Nanobody variants against a group II intron maturase-specific domain protein

Target, a group II intron maturase-specific domain-containing protein from Actinomycetes: MFSAFLPAMGADALKAKSAEVKGWRIHLRTTMDLAELAGWMNPIIRGWMTYYGKFYRSEIYVLRRRINTYLVRWARRKFKRLRSFKRAERWWKGMLRRQPRLFAHWDWMADFLWIR

Starting nanobody (VHH): EVQLVESGGRLVRTGGSLRLSCAASGFTDYYYPLGWFRQAPGKEREVVAAILWLSGSTWHADFVKGRFTISRDNAKNTVYLQMNSLKPEDTAVYYCAAREGGDFPGSESDKDYWGQGTQVTVSS

Predicted complex (target, then binder):
């Protein structure tokens, strides 16, 4: 596909994808474990990274952070010990260290190219 | 206190090879991308190569693909840039840079760190 024919992923397109992520209701899926969430989310995330990642990196970065927001809310809702901001942050960083490829968007290098 | 110290820059001939080192200290378990940037006289700073600390995934700019390779030694907290087939246009100050942060939503602890730079000069 020739990417130049796609509408720019501007404010309206970002809103639409953000609404899609919101509709996944990740934070409410507390009967699933993290590997199960990754299993159904990763194909969708990989598709977005492939389709948009070459030309819309800053927009995809915003979506990455929004997905992570819902994952952290999910963890804090599922595990009483993680209600503390400090404990949730520690858990999050530990998970990234132990399983840096669990979610497709955790290993996406495009984030580095934004560095000033 | 995070510190990045580059070393290994020197004068080399066209076609030569050189390995740059970036020693990282003071990082917690949470920093992510680390990479090499360069700035030639009169030009803007540009990214050369990067590595994700935890996964080991790498990226190289098109203008260096096949010639430069980024790598790391986790035990020494050191990142390397192996530079082969050097050209006069590779002459620049090379900077190591890193972003510290866990990508934790709501955190304001993300910080960028830069080394002092190491001069690479490629002569005819």
């Amino acid at each position: 596909m020739f990417s130049a024919f796609l509408p720019a992923m501007g404010a309206d397109a970002l809103k639409a994808k953000s609404a899609e992520v919101k509709g996944w209701r990740i934070h409410l899926r507390t009967t699933m474990d993290l590997a199960e969430l990754a299993g159904w989310m990763n194909p969708i995330i990989r598709g977005w990274m492939t389709y948009y990642g070459k030309f819309y990196r800053s927009e995809i970065y915003v979506l990455r952070r929004r997905i992570n927001t819902y994952l952290v809310r999910w963890a804090r809702r599922k595990f009483k010990r993680l209600r503390s901001f400090k404990r949730a942050e520690r858990w999050w960083k530990g998970m990234l260290r132990r399983q840096p490829r669990l979610f497709a968007h955790w290993d996406w290098m495009a984030d580095f190219l934004w560095i000033r | 206190e995070v510190q990045l110290v580059e070393s290994g820059g020197r004068l080399v001939r066209t076609g030569g090879s050189l390995r740059l080192s970036c020693a990282a200290s003071g990082f917690t378990d949470y920093y992510y991308p680390l990479g090499w940037f360069r700035q030639a006289p009169g030009k803007e700073r540009e990214v050369v190569a990067a590595i994700l600390w935890l996964s080991g995934s790498t990226w190289h700019a098109d203008f260096v693909k096949g010639r430069f390779t980024i790598s790391r030694d986790n035990a020494k907290n050191t990142v390397y840039l192996q530079m082969n087939s050097l050209k006069p246009e590779d002459t620049a100050v090379y900077y190591c840079a890193a972003r510290e942060g866990g990508d934790f939503p709501g955190s304001e602890s993300d910080k960028d760190y830069w080394g002092q730079g190491t001069q690479v000069t490629v002569s005819s």

Residues are numbered sequentially along each chain, not by an antibody scheme. The site mixed basic and hydrophobic side chains. In the nanobody's CDR3 loop, Phe104 lay against target Val72, Phe85, Ala88, Glu89 and Trp92, while Asp103 formed salt bridges with target Arg64 and Arg65. CDR2 covered the region around target Pro100 and Asp107, and CDR1 reached target Arg97, Phe112 and Trp114. All structures and all effects on binding here were computed, not measured. Each trial was built on and compared with the best design up to that point, called the working design.

1. Changing proline 33 to valine and leucine 54 to tyrosine increased predicted binding. In CDR1, Val33 kept proline's contact with target Phe112 but left Trp114. In CDR2, leucine had touched target Leu96, Arg97 and Pro100, whereas tyrosine touched only Pro100. The gains were elsewhere: binder Tyr30 met target Arg97, binder Tyr31 hydrogen-bonded to target Arg64, and binder Ala97 met target Phe112. The loops may have settled better, though neither mutation could be credited alone. Both entered the working design.

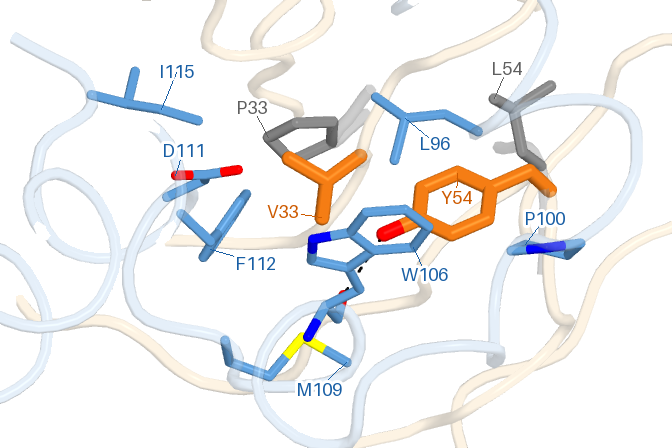
Leucine 54 to tyrosine and proline 33 to valine, with old side chains gray, new ones orange and target residues, including Pro100 and Phe112, blue. The close-ups each come from a single predicted structure, whose polar contacts are dashed; some don't hold up in repeat predictions, and the text doesn't count them.

2. The serine 57 to arginine change was predicted to hurt binding. Serine had hydrogen-bonded to target Arg101 and Asp107, and arginine could not be placed reliably. A long cation was probably a poor substitute for a small hydroxyl beside a target arginine. Serine stayed.

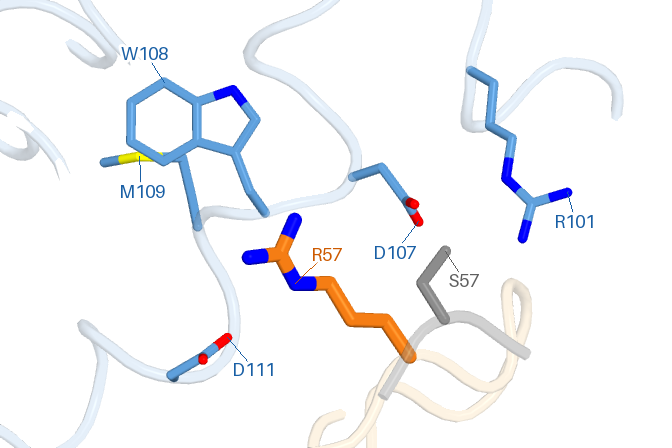
Serine 57 to arginine, near target Arg101 and Asp107.

3. From tyrosine 54 to phenylalanine with arginine 99 to tyrosine, essentially no effect on affinity was expected. Residue 54 moved from target Pro100 to Arg97, and residue 99 exchanged target Asp111 and Ile115 for Met109 and Leu113. The nanobody shifted, bringing its Phe37 onto target Trp114 but losing a salt bridge to target Lys93 and a hydrogen bond to target Arg64. New packing may have offset the polar losses. Neither mutation was kept.

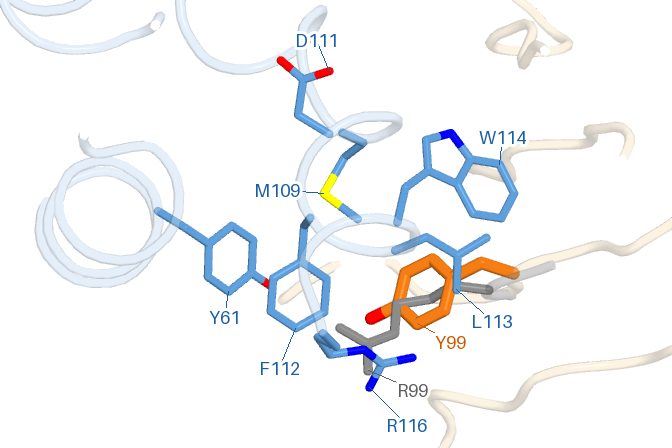
Arginine 99 to tyrosine, with target Met109, Asp111 and Leu113.

4. Mutating proline 105 to asparagine made the nanobody bind worse in the prediction. The proline ring had rested against target Asn68, Thr69 and Val72. The variant gave no dependable structure, so its contacts could not explain the drop. Proline was retained.

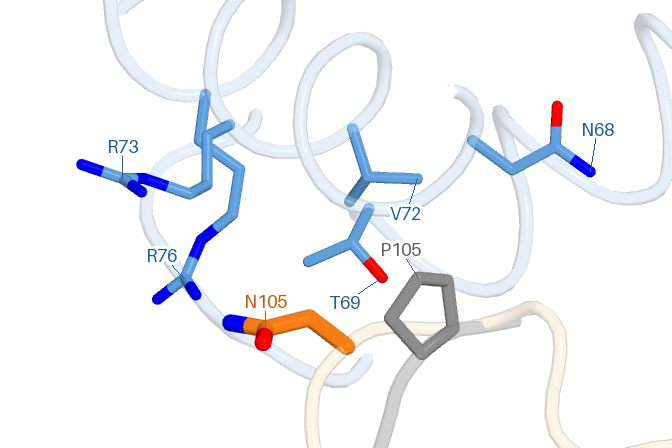
Proline 105 to asparagine, beside target Asn68, Thr69 and Val72.

5. Carrying leucine 52 to asparagine, the nanobody was predicted to bind better than the working design. Leucine had pressed against target Asp107 and Met109, whereas asparagine hydrogen-bonded to that aspartate. An amide plausibly suited the carboxylate better than a similarly sized hydrocarbon did. The nanobody also shifted, gaining contacts with target Leu113, Trp114 and Ile115 while CDR1 lost contacts with target Lys93 and Arg97. Asn52 was carried forward.

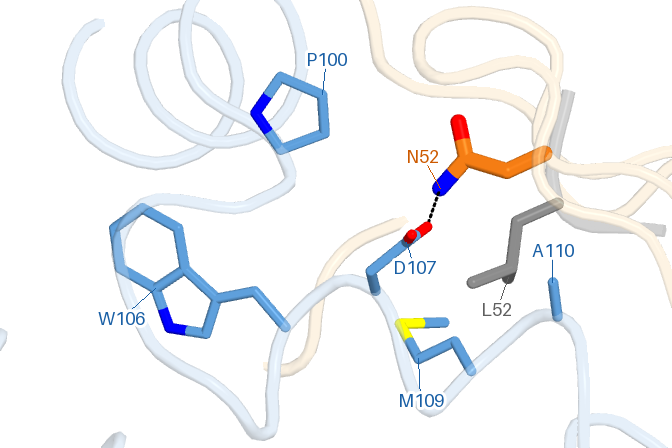
Leucine 52 to asparagine, with target Asp107 and Met109.

6. The proline 105 to glutamate variant performed on par with the working design in the model. Glutamate gave up target Val72, kept target Thr69 with an added backbone hydrogen bond, and formed a salt bridge with target Arg66. The ring was therefore not indispensable, and the charge pair may have supplied compensation that asparagine could not. The working design kept proline.

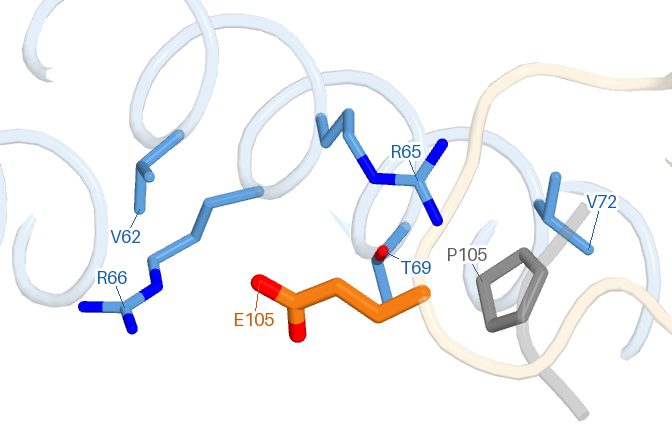
Proline 105 to glutamate, near target Arg66, Thr69 and Val72.

7. For tryptophan 59 to phenylalanine, computed binding was about unchanged. Tryptophan had lain against target Asp111 and Ile115, and the smaller ring found target Leu113 instead. This looked like an even exchange of packing, and it was not adopted.

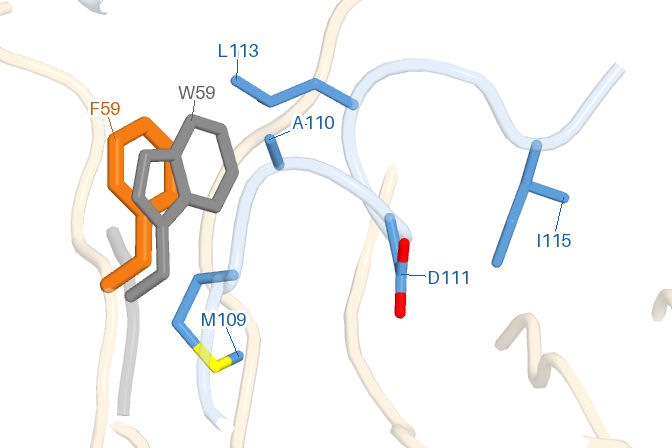
Tryptophan 59 to phenylalanine, with target Asp111, Leu113 and Ile115.

8. The serine 55 to tryptophan change hurt predicted binding badly. Serine had fitted against target Pro100 and Arg101, with a backbone hydrogen bond to that arginine and another hydrogen bond to target Asp107. No trustworthy placement emerged for tryptophan, which was probably too bulky for the spot. It was discarded.

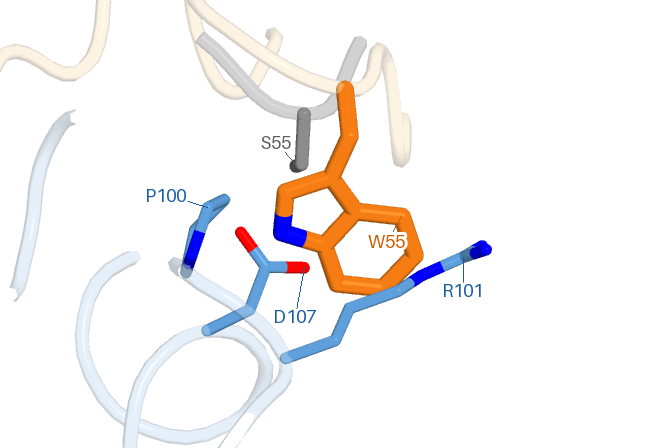
Serine 55 to tryptophan, beside target Pro100, Arg101 and Asp107.

9. The expected effect of tryptophan 59 to methionine on affinity was negligible. Methionine touched target Met109 in place of Asp111 and Ile115, and binder Arg99 lost its hydrogen bond to the backbone of target Leu113. Together with trial 7, this suggested that position 59 accepted various hydrophobic side chains. Tryptophan remained.

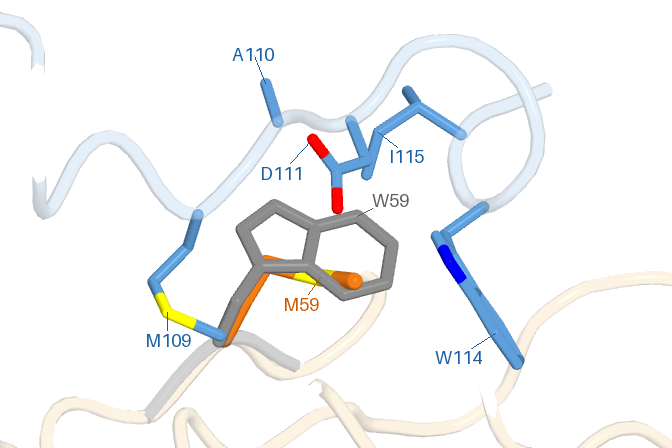
Tryptophan 59 to methionine, with target Met109, Asp111 and Ile115.

10. Mutating glycine 101 to isoleucine made the nanobody bind far better in the prediction. Glycine had only grazed target Lys93, and isoleucine only brushed target Tyr61 and Arg64, so direct contacts did not explain the size of the effect. Binder Asp29 regained its salt bridge with target Lys93 and binder Val33 reached target Met109, although contacts with target Thr69, Trp92 and Ile115 were lost. Replacing flexible glycine with a branched residue may have steadied CDR3. Ile101 joined the working design.

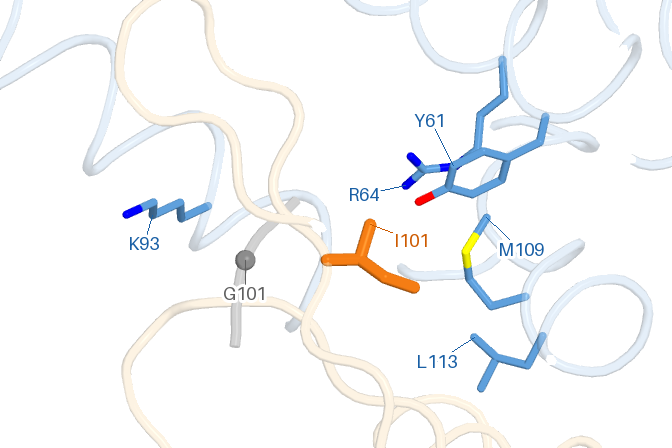
Glycine 101 to isoleucine, with target Tyr61, Arg64 and Lys93.

11. Carrying valine 33 to proline and arginine 99 to lysine, the nanobody was predicted to bind worse than the working design. Proline kept target Leu113 but lost Met109, while lysine touched target Leu113 instead of Trp114. CDR1 also lost contacts with target Leu96 and Arg97. Poorer coverage of these hydrophobic residues may have mattered, but either mutation could have been responsible. Both were dropped.

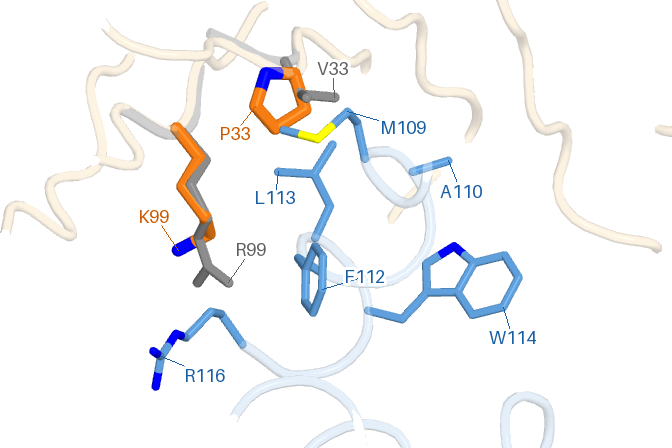
Arginine 99 to lysine and valine 33 to proline, near target Met109, Leu113 and Trp114.

12. The glycine 106 to methionine variant performed worse than the working design in the model. Methionine settled against target Phe85, which glycine had hardly reached. Other contacts were reshuffled: binder Asp110 gained a salt bridge with target Arg65, while packing against target Glu89 and Lys93 was lost. These changes gave no clear explanation, though the loop may have needed glycine's backbone freedom here. Glycine stayed.

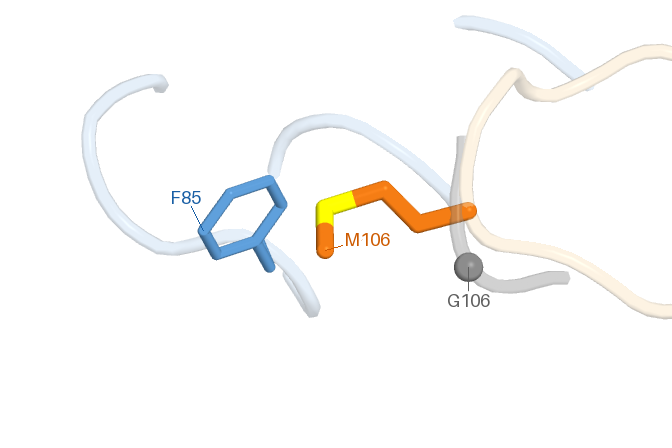
Glycine 106 to methionine, beside target Phe85.

13. The expected effect of aspartate 103 to asparagine with serine 107 to glycine on affinity was strongly detrimental. Aspartate had made a salt bridge with target Arg64 and hydrogen bonds to target Asn68 and Trp92, whereas asparagine merely skimmed the surface. Serine had hydrogen-bonded to target Glu89 and Lys93, and glycine held no lasting contact. Losing this polar network was the likely cause, with each mutation's share unknown. Neither was kept.

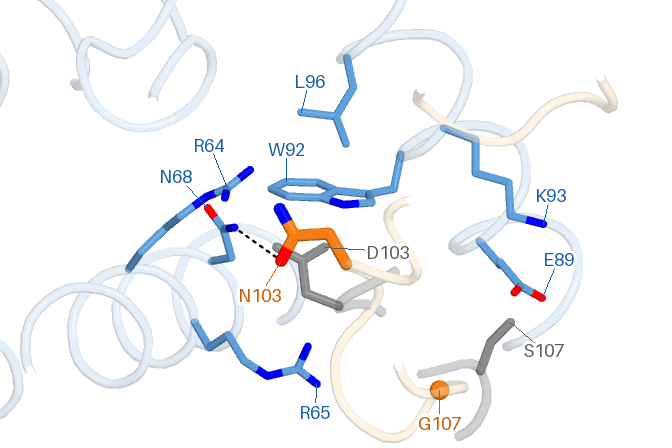
Aspartate 103 to asparagine and serine 107 to glycine, with target Arg64, Asn68, Glu89, Trp92 and Lys93.

14. Changing aspartate 29 to glutamine and isoleucine 101 to methionine sharply decreased computed binding. Neutral glutamine kept the backbone hydrogen bond to target Arg97 but lost the salt bridge to target Lys93. Methionine lay against target Leu113 rather than near Tyr61 and Arg64, and binder Asp103 lost packing against target Arg65 and Asn68. The missing charge, a more flexible residue 101, or both could have been to blame. The pair was rejected.

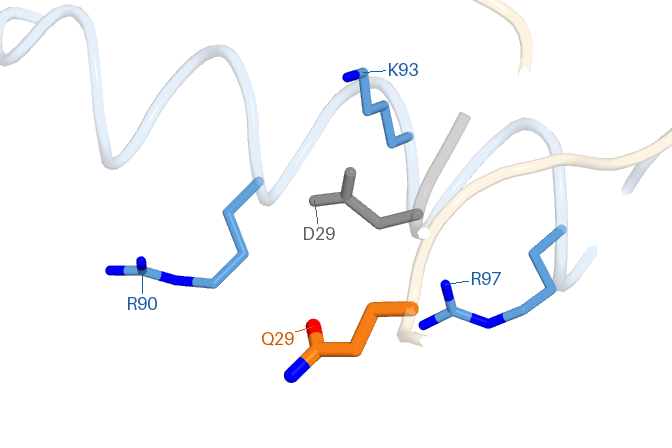
Aspartate 29 to glutamine, near target Lys93 and Arg97.

15. The serine 109 to tyrosine change was neutral for predicted binding. Serine's backbone hydrogen bond to target Arg65 disappeared, and tyrosine found no consistent partner. Binder Tyr31 and Ile101 gained contact with target Trp108, perhaps balancing the losses. Serine was retained.

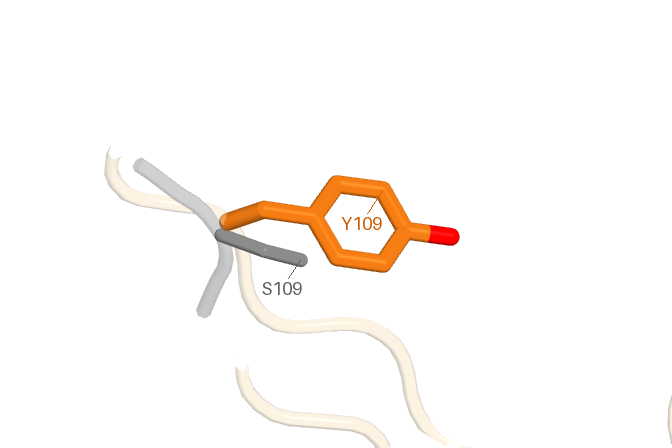
Serine 109 to tyrosine, with no target residue near enough to be drawn.

16. Mutating serine 55 to threonine made the nanobody bind far worse in the prediction. Threonine preserved serine's contacts with target Pro100, Arg101 and Asp107, so the local contacts did not explain it. Farther away, binder Asp29 lost its salt bridge, and CDR3 lost packing against target Arg65 and Glu89. Given the tryptophan result, even an extra methyl group may have been enough to disturb how the nanobody sat. Serine stayed.

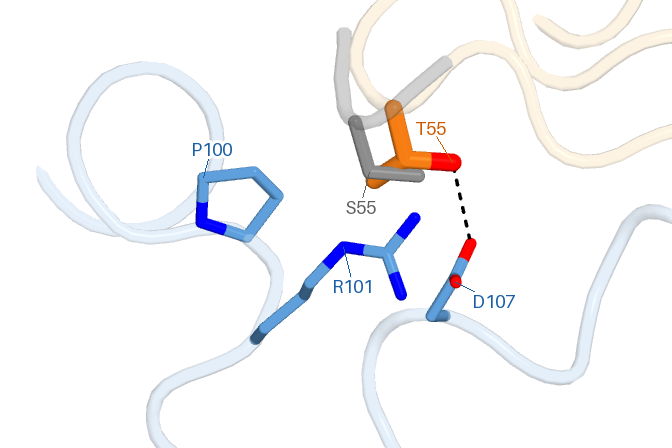
Serine 55 to threonine, beside target Pro100, Arg101 and Asp107.

17. Carrying valine 33 to leucine and tyrosine 54 to tryptophan, the nanobody was predicted to bind worse than the working design. Leucine kept target Met109 but traded Leu113 for Phe112, and tryptophan kept target Arg97 but lost Pro100. One or both larger side chains may have fitted less well. Neither was adopted.

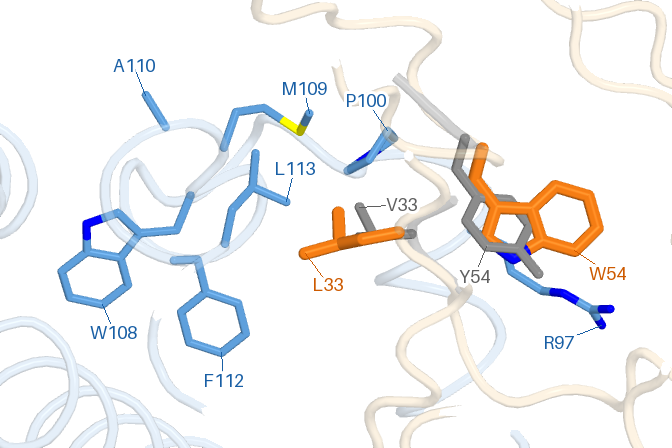
Valine 33 to leucine and tyrosine 54 to tryptophan, with target Arg97, Pro100, Met109, Phe112 and Leu113.

The best design overall came from trial 10 and carried Val33, Asn52, Tyr54 and Ile101. It was predicted to bind far better than the start, with moderate confidence in the modelled interface.

Final sequence: EVQLVESGGRLVRTGGSLRLSCAASGFTDYYYVLGWFRQAPGKEREVVAAINWYSGSTWHADFVKGRFTISRDNAKNTVYLQMNSLKPEDTAVYYCAAREIGDFPGSESDKDYWGQGTQVTVSS

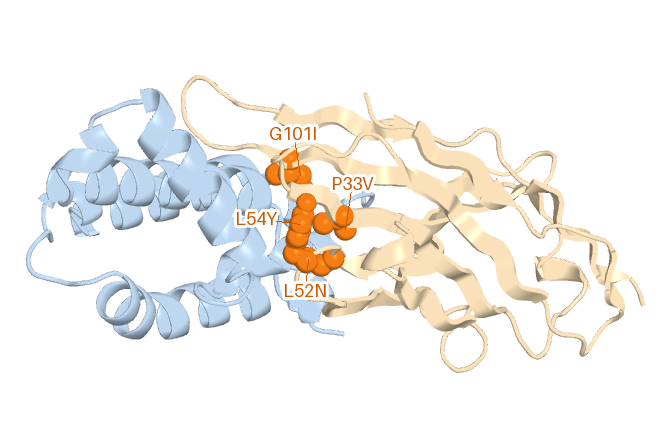
The final complex, with the target pale blue, the binder pale orange and side chains that differ from the start as orange spheres.

Against this target, the predictions favored acidic residues facing its basic ones: binder Asp103 at target Arg64 and binder Asp29 at target Lys93, supported by the hydroxyl of binder Ser107 at target Glu89 and Lys93. Each of these was changed only as part of a pair. Binder Phe104, never varied, supplied an aromatic ring for the patch around target Phe85 and Trp92. Around target Asp107, the preference was for compact hydrogen-bonding side chains, namely binder Asn52, Ser55 and Ser57.

Elsewhere in the binder, the predictions favored isoleucine over glycine at 101, and valine at 33 together with tyrosine at 54. They tolerated other hydrophobic residues at 59, glutamate at 105 and tyrosine at 109. They argued against arginine at 57, asparagine at 105 and methionine at 106, and most strongly against enlarging Ser55 or making the paired changes that removed either aspartate.